# Review of a helical minibinder against an Xre/MbcA/ParS-like antitoxin

The binder covered a mostly helical surface of the target, where arginine, lysine and acidic side chains lay beside a small nonpolar patch of alanine, valine and a loop proline. The target was an antitoxin Xre/MbcA/ParS-like toxin-binding domain-containing protein from Actinomycetota, possibly one domain of it.

Target sequence: MRAYDDAVRSTFPELVTKLRDIIGVRLVAYIGNVKSTKPVAEWAVGPREPGETDRDRLFVAYQIAALLRERKEAVTVQSWFKGMNPALNDASPARVLREGDPNEVGPEVMAAAKAFAFIG

Starting binder, 90 residues: SKEELLRLLRKAAAQLEKDIKAWQEKGDDPATSIEMEAIYEKLIEKSEDAEVFVKMAIKGIEKGEFSEAELEEIREAFEELLRELERQAQ

Here is the predicted structure of the unmutated complex.
């Protein structure tokens, strides 16, 4: 869809910048498994990248955030990432992405996002 | 000149570091309202992006990585960055 195509066409710095604009720098830091905001600035400007697994987490997070942003305000998208989700065993989407293997949990979180975006 | 651009970039990096620390301290103050905390967070975000740009430019210039055309692009980007930071401050 448009969100996936946009994510694939973006450089990683562009992807981080767009994600940060939707969900805020603190959620980006959390999902990207860093303890402060400075590494996020380094990713957004471009001199550094996170490890491959954390890069994949942020890629999945962006696809989800962009999909949701098509129908929801940024504040609502942020709340969705933070809130307990019954489809994710009451874990938050952000926690699932941070703690899981993105190849395993990504589809689950995306499915929950689509249900929120289109049904509810 | 190259040396003059380096001097300006280094001065900017030092000032940005000081500004970021000051805003972090203000944001960490328990008396700071939620609204002001959000403002400080945004100022920190923009300043950290600027600091990364400036430090990357300094390193590249010191290593001789840039052509004259590229140095001019860096100068123009830096001048626009200064204008944006000035607008935020007032």
């Amino acid at each position: 869809m448009r969100a996936y195509d946009d994510a694939v066409r973006s450089t990683f710095p562009e992807l981080v910048t767009k994600l940060r604009d939707i969900i805020g720098v603190r959620l980006v830091a959390y999902i990207g498994n860093v303890k402060s905001t400075k590494p996020v600035a380094e990713w957004a400007v471009g001199p550094r990248e996170p490890g491959e697994t954390d890069r994949d987490r942020l890629f999945v997070a962006y696809q989800i955030a962009a999909l949701l942003r098509e129908r929801k305000e940024a504040v609502t998208v942020q709340s969705w990432f933070k809130g307990m989700n019954p489809a994710l065993n009451d874990a938050s989407p952000a926690r699932v992405l941070r703690e899981g293997d993105p190849n395993e949990v990504g589809p689950e979180v995306m499915a929950a996002a689509k249900a929120f975006a289109f049904i509810g | 000149s190259k040396e003059e651009l380096l001097r300006l970039l280094r001065k900017a990096a030092a000032q940005l570091e000081k500004d970021i620390k000051a805003w972090q301290e203000k944001g960490d103050d328990p008396a700071t309202s939620i609204e002001m905390e959000a403002i400080y967070e945004k100022l920190i975000e923009k300043s950290e992006d600027a600091e990364v740009f400036v430090k990357m430019a300094i390193k590249g210039i010191e290593k001789g990585e840039f052509s004259e055309a590229e140095l001019e692009e860096i100068r123009e980007a830096f001048e626009e960055l200064l204008r944006e930071l000035e607008r935020q401050a007032q």

All structures and effects of mutations described here were computed, and none was measured. Each candidate was made from the best design up to that point, called the reference, and compared with it.

## Helix 2 along target R20 and V45

The first candidate, E45→W with E48→T and K55→Q, yielded a binder predicted to grip far less firmly than the starting reference. Binder E45 had formed a salt bridge with target R20, E48 had hydrogen-bonded to target T37, and K55 had sat near the like charge of target K38. The candidate could not be placed reliably, but losing the polar contacts plausibly outweighed any relief from repulsion.

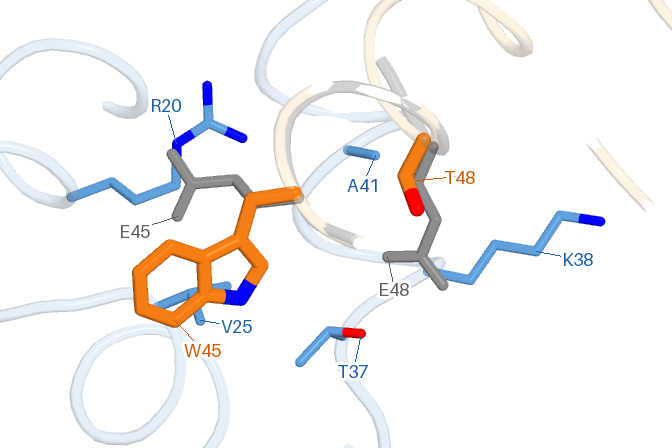
E45→W and E48→T laid onto the earlier pose, with old side chains gray, new ones orange, and target R20, V25, T37, K38 and A41 blue. Dashes in these pictures mark polar contacts in a single prediction; only those that persist from model to model count as bonds in the text.

For E41→Q, D49→H and K55→L, the predicted outcome was a large loss. The mutations removed two acids that had formed salt bridges, binder E41 with target R26 and binder D49 with target R20. No dependable pose emerged, and the cost could not be assigned to one mutation.

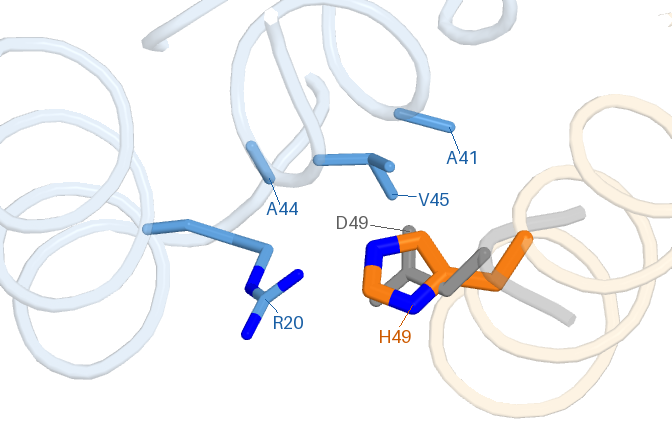
D49→H beside target R20, A41, A44 and V45.

With D49→L and F53→Y, modelled binding deteriorated. Leucine resembles aspartate in shape but has no charge to offer target R20, while binder F53 had only grazed target V45. The new contacts were uncertain.

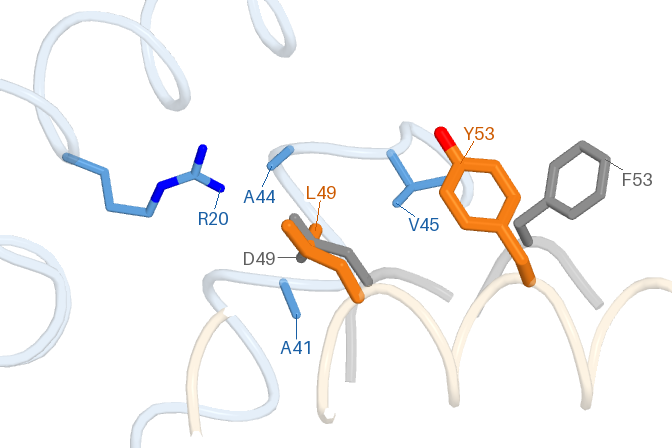
D49→L and F53→Y with target R20, A41, A44 and V45.

E45→D with E51→K appeared to compromise predicted binding severely. The shorter aspartate may have reached target R20 poorly, and the lysine put a positive charge where binder E51 had brushed target K38. Without a trustworthy pose, both explanations remained inferences.

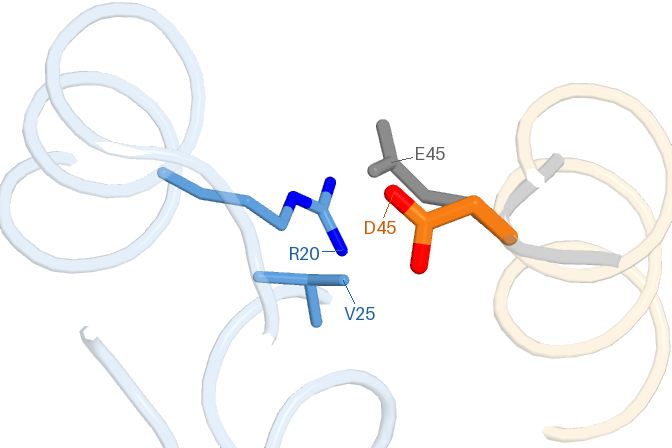
E45→D laid onto the earlier pose, near target R20 and V25.

F53→Y alone yielded a binder expected to grip more firmly than the reference. Tyrosine settled against target V45, which phenylalanine had hardly reached, so closer packing may explain the gain. This candidate became the reference, and it pointed to D49→L as the harmful half of the earlier pair.

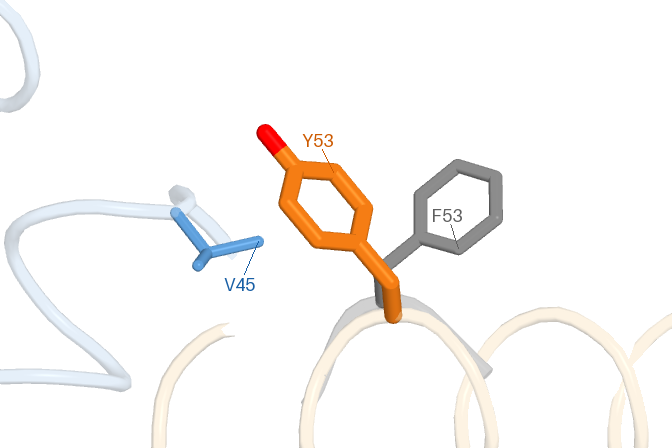
F53→Y beside target V45.

The computed outcome for M36→E with D49→I was a large loss, with no reliable placement. Binder M36 had made no lasting contact with the target, so the likelier cause was isoleucine, which could not replace the salt bridge from binder D49 to target R20.

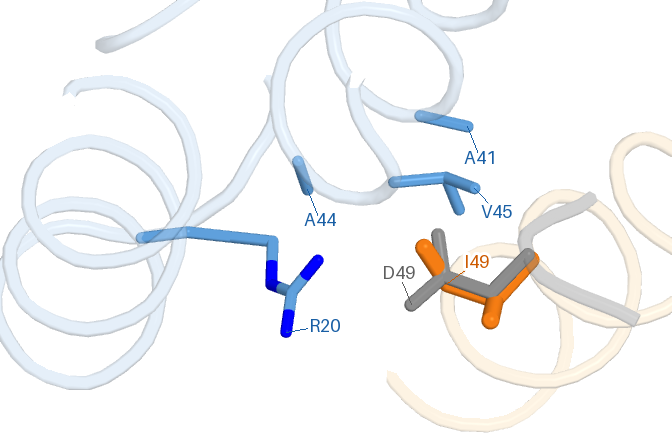
D49→I with target R20, A41, A44 and V45.

## Target P47 and the middle of helix 2

For M56→V, predicted binding persisted about unchanged. Both side chains rested against target P47, suggesting that a smaller nonpolar residue could serve this contact. The reference kept methionine.

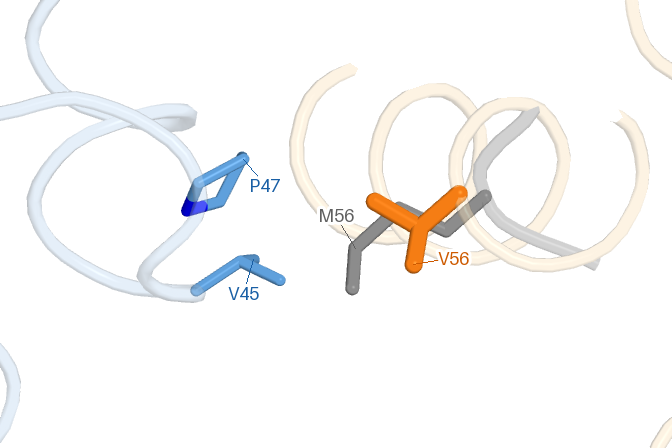
M56→V near target V45 and P47.

E37→N, E48→Y and D49→E together appeared to compromise modelled binding. Binder position 37 stayed out of steady contact. Y48 lay against target T37, K38 and A41 but lacked the hydrogen bond to T37, while E49 kept the salt bridge to target R20. Packing also lapsed between binder E41 and target V25, and between binder V52 and target A41, perhaps because the larger side chains shifted the helix.

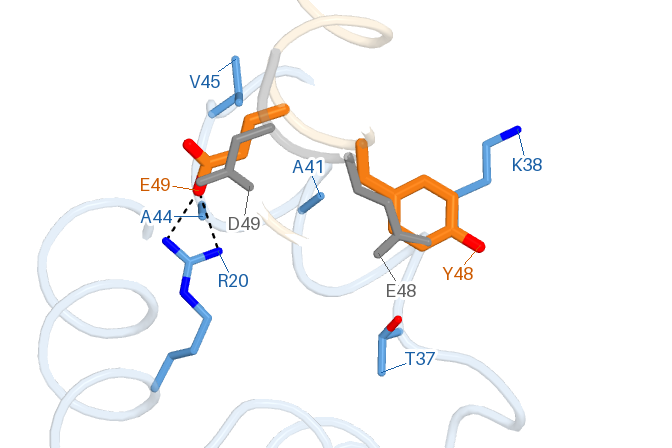
D49→E and E48→Y with target R20, T37, K38, A41 and V45.

D49→Q yielded a binder predicted to hold far less firmly, and its position on the target was unresolved. This single mutation isolated the importance of binder D49. Glutamine can form hydrogen bonds, but it is longer and neutral, and was probably a poor partner for target R20.

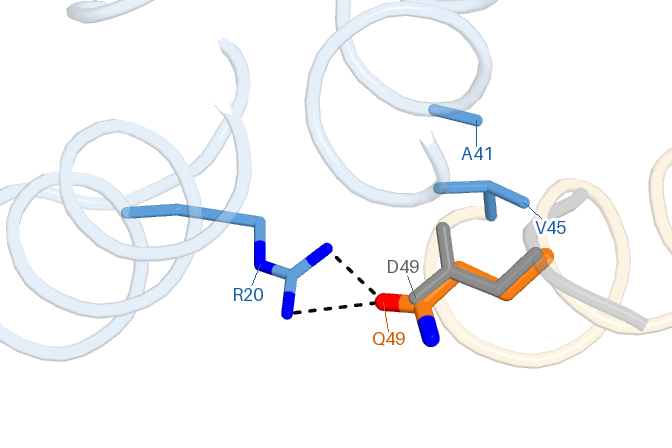
D49→Q beside target R20, A41 and V45.

For E17→Q, E45→D and E48→Y, the prediction was a large loss against the reference. All three binder glutamates had made polar contacts: E17, on helix 1, with target K38, E45 with target R20, and E48 with target T37. The modelled complex was too uncertain to show what replaced them.

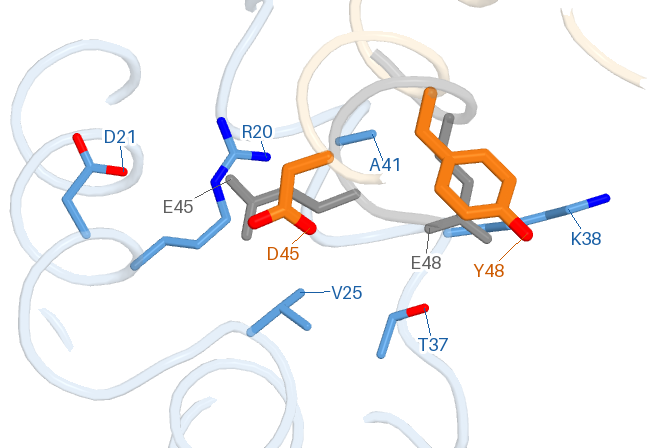
E45→D and E48→Y with target R20, D21, T37 and K38.

## The flanks at target R26 and K38

With G27→E and K55→E, predicted binding improved. Neither position had been in steady contact with the target in the reference. Now binder E27, on helix 1, formed a salt bridge with target R26, and E55 formed one with target K38 despite lying near the like charge of target E42. That lysine also gained a salt bridge from binder E51 and packing from V52. Better charge matching was the likely reason, though neither mutation was tested alone, and both entered the new reference.

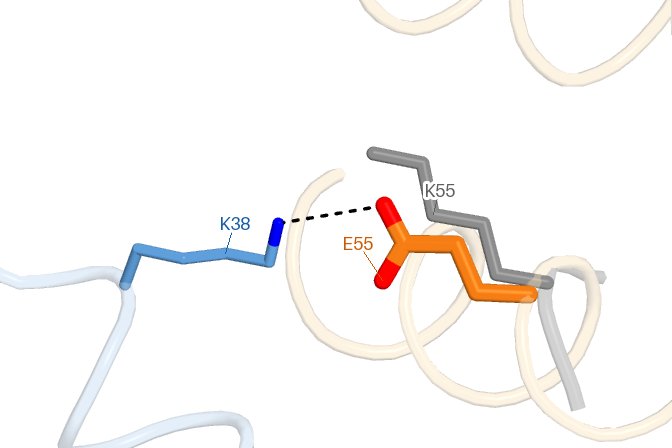
K55→E beside target K38.

E27→Y, E41→R and E51→Y appeared to compromise computed binding heavily. The tyrosines lay against target R26 and K38, where the glutamates had formed salt bridges. Binder R41 gave up the bridge to target R26 and only skimmed target G24, V25 and Q78, while binder E48 and V52 lost their packing against target K38. Aromatic contact and a reversed charge seemed poor substitutes for acids on these basic flanks.

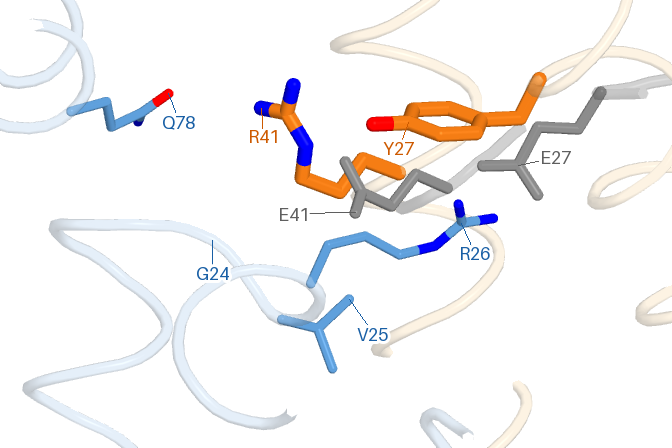
E41→R and E27→Y with target G24, V25, R26 and Q78.

## The site between target R20 and V45

D49→W yielded a binder expected to grip far less firmly than the reference. Aspartate had paired with target R20 while fitting against target V45. The bulky, uncharged indole could not supply that pairing, and no credible pose was obtained.

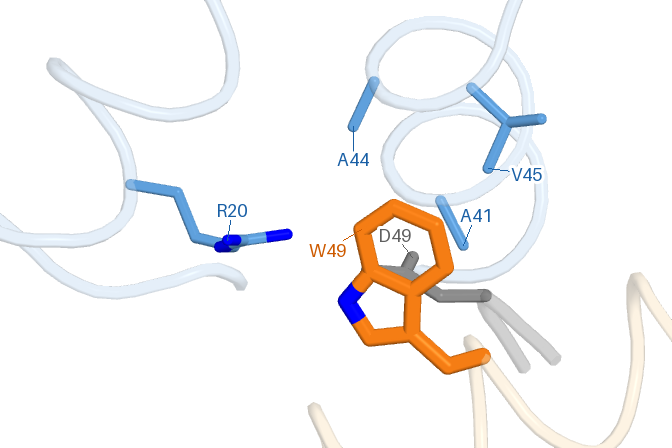
D49→W with target R20, A41, A44 and V45.

The predicted outcome for D49→Q, now on the reference carrying E27 and E55, was again a large loss. This time the binder could be placed, and glutamine made only glancing contact with target R20, A41 and V45. The salt bridge to R20 was gone, as was one between binder K42 and target D21. The added flanking acids evidently could not compensate.

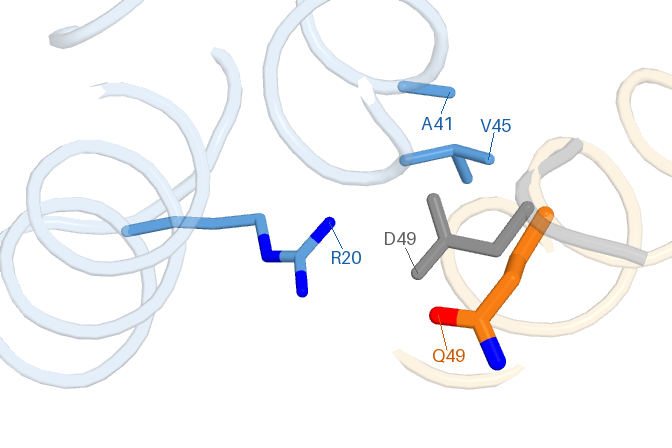
D49→Q near target R20, A41 and V45.

## Across the face of helix 2

For E41→A, E55→K and I58→V, modelled binding deteriorated sharply. Alanine lost the contacts of binder E41 with target V25 and R26, and K55 faced target K38 with a like charge in place of a salt bridge. Binder position 58 had no stable contact in either form. Binder E17 picked up a bridge to target K38, but V52 lost its packing there and K42 lost its bridge to target D21. Poorer charge matching probably accounted for much of the decline.

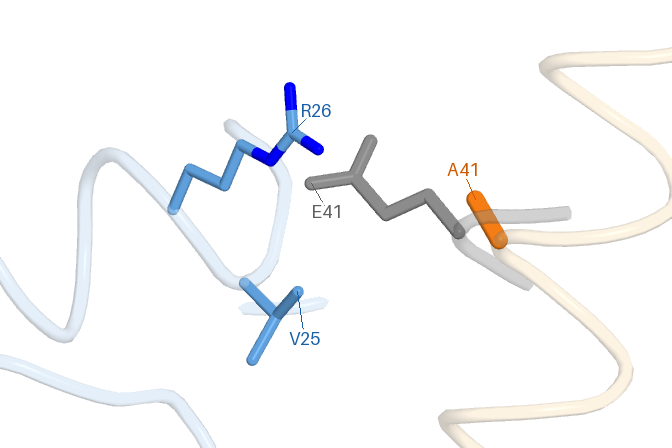
E41→A beside target V25 and R26.

Y53→V appeared neutral in the prediction, and the reference kept tyrosine. Valine also sat against target V45, so neither the ring nor its hydroxyl seemed essential. The contacts did not explain why phenylalanine had engaged this spot less well than either.

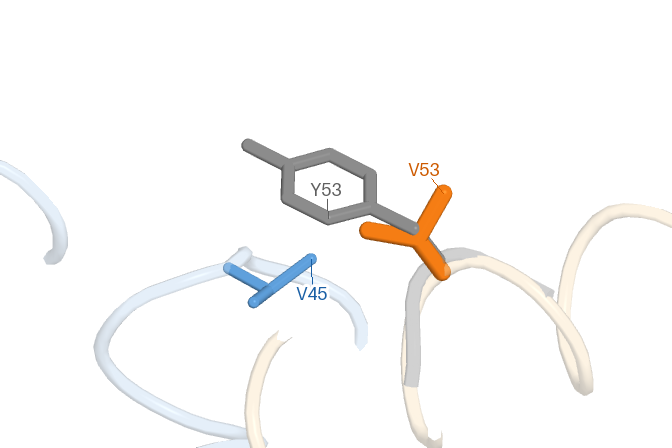
Y53→V next to target V45.

E27→A, I44→G and E48→K yielded a binder predicted to grip far less firmly, with no well-defined pose. Alanine removed an acid paired with target R26, and lysine replaced the hydrogen-bond partner of target T37 with a positive charge beside target K38. Binder I44 had only brushed target T37, but glycine may have loosened the helix.

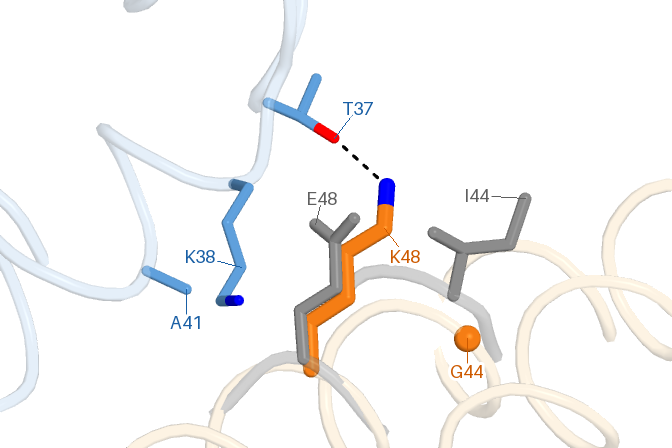
E48→K and I44→G with target T37, K38 and A41.

The computed outcome for I44→V, M56→L and F78→V was a gain, and all three were carried forward. Binder V44 still grazed target T37, L56 lay against target P47 as methionine had, and position 78, on helix 3, remained out of steady contact. New packing appeared between binder E41 and target G24, and between binder E45 and target V25. The helix may have seated differently, but the mutated residues' own contacts did not explain the gain.

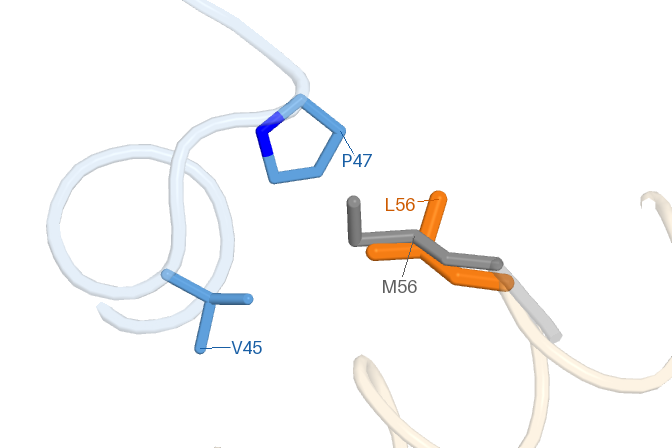
M56→L near target V45 and P47.

## The interface as a whole

That last candidate was the best overall and was predicted to bind far better than the start. It carried G27→E, I44→V, F53→Y, K55→E, M56→L and F78→V.

Final binder: SKEELLRLLRKAAAQLEKDIKAWQEKEDDPATSIEMEAIYEKLVEKSEDAEVYVELAIKGIEKGEFSEAELEEIREAVEELLRELERQAQ

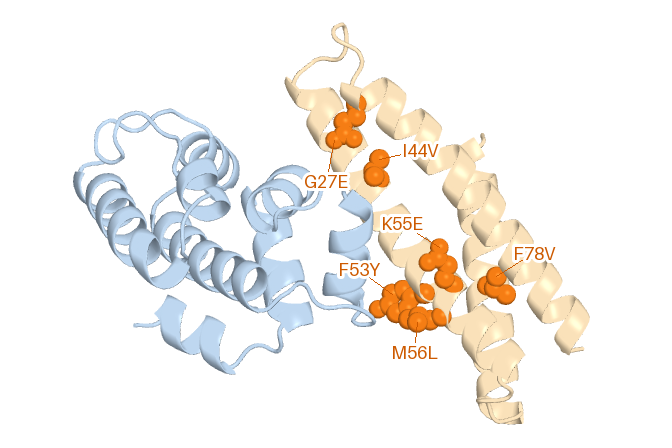
The final complex, with the target pale blue, the binder pale orange, and side chains that differ from the start as orange spheres.

The predictions favored an acidic binder face matched to the target's basic residues. The clearest requirement was aspartate at binder position 49, which paired with target R20 alongside binder E45. In the final model, binder E27, D28 and E37 formed salt bridges with target R26, and E41 hydrogen-bonded to its backbone. Binder E51 and E55 paired with target K38, E48 hydrogen-bonded to target T37 and the K38 backbone, and binder K42 met target D21.

The nonpolar patch suited side chains able to pack against it: binder V52 at its center, tyrosine or valine at 53 against target V45, and methionine, valine or leucine at 56 against target P47. Above all, the predictions disfavored uncharged residues at binder position 49. On the evidence of combined mutations only, they also disfavored shortening binder E45, replacing binder E41 or E48, and putting positive charge opposite target R26 or K38.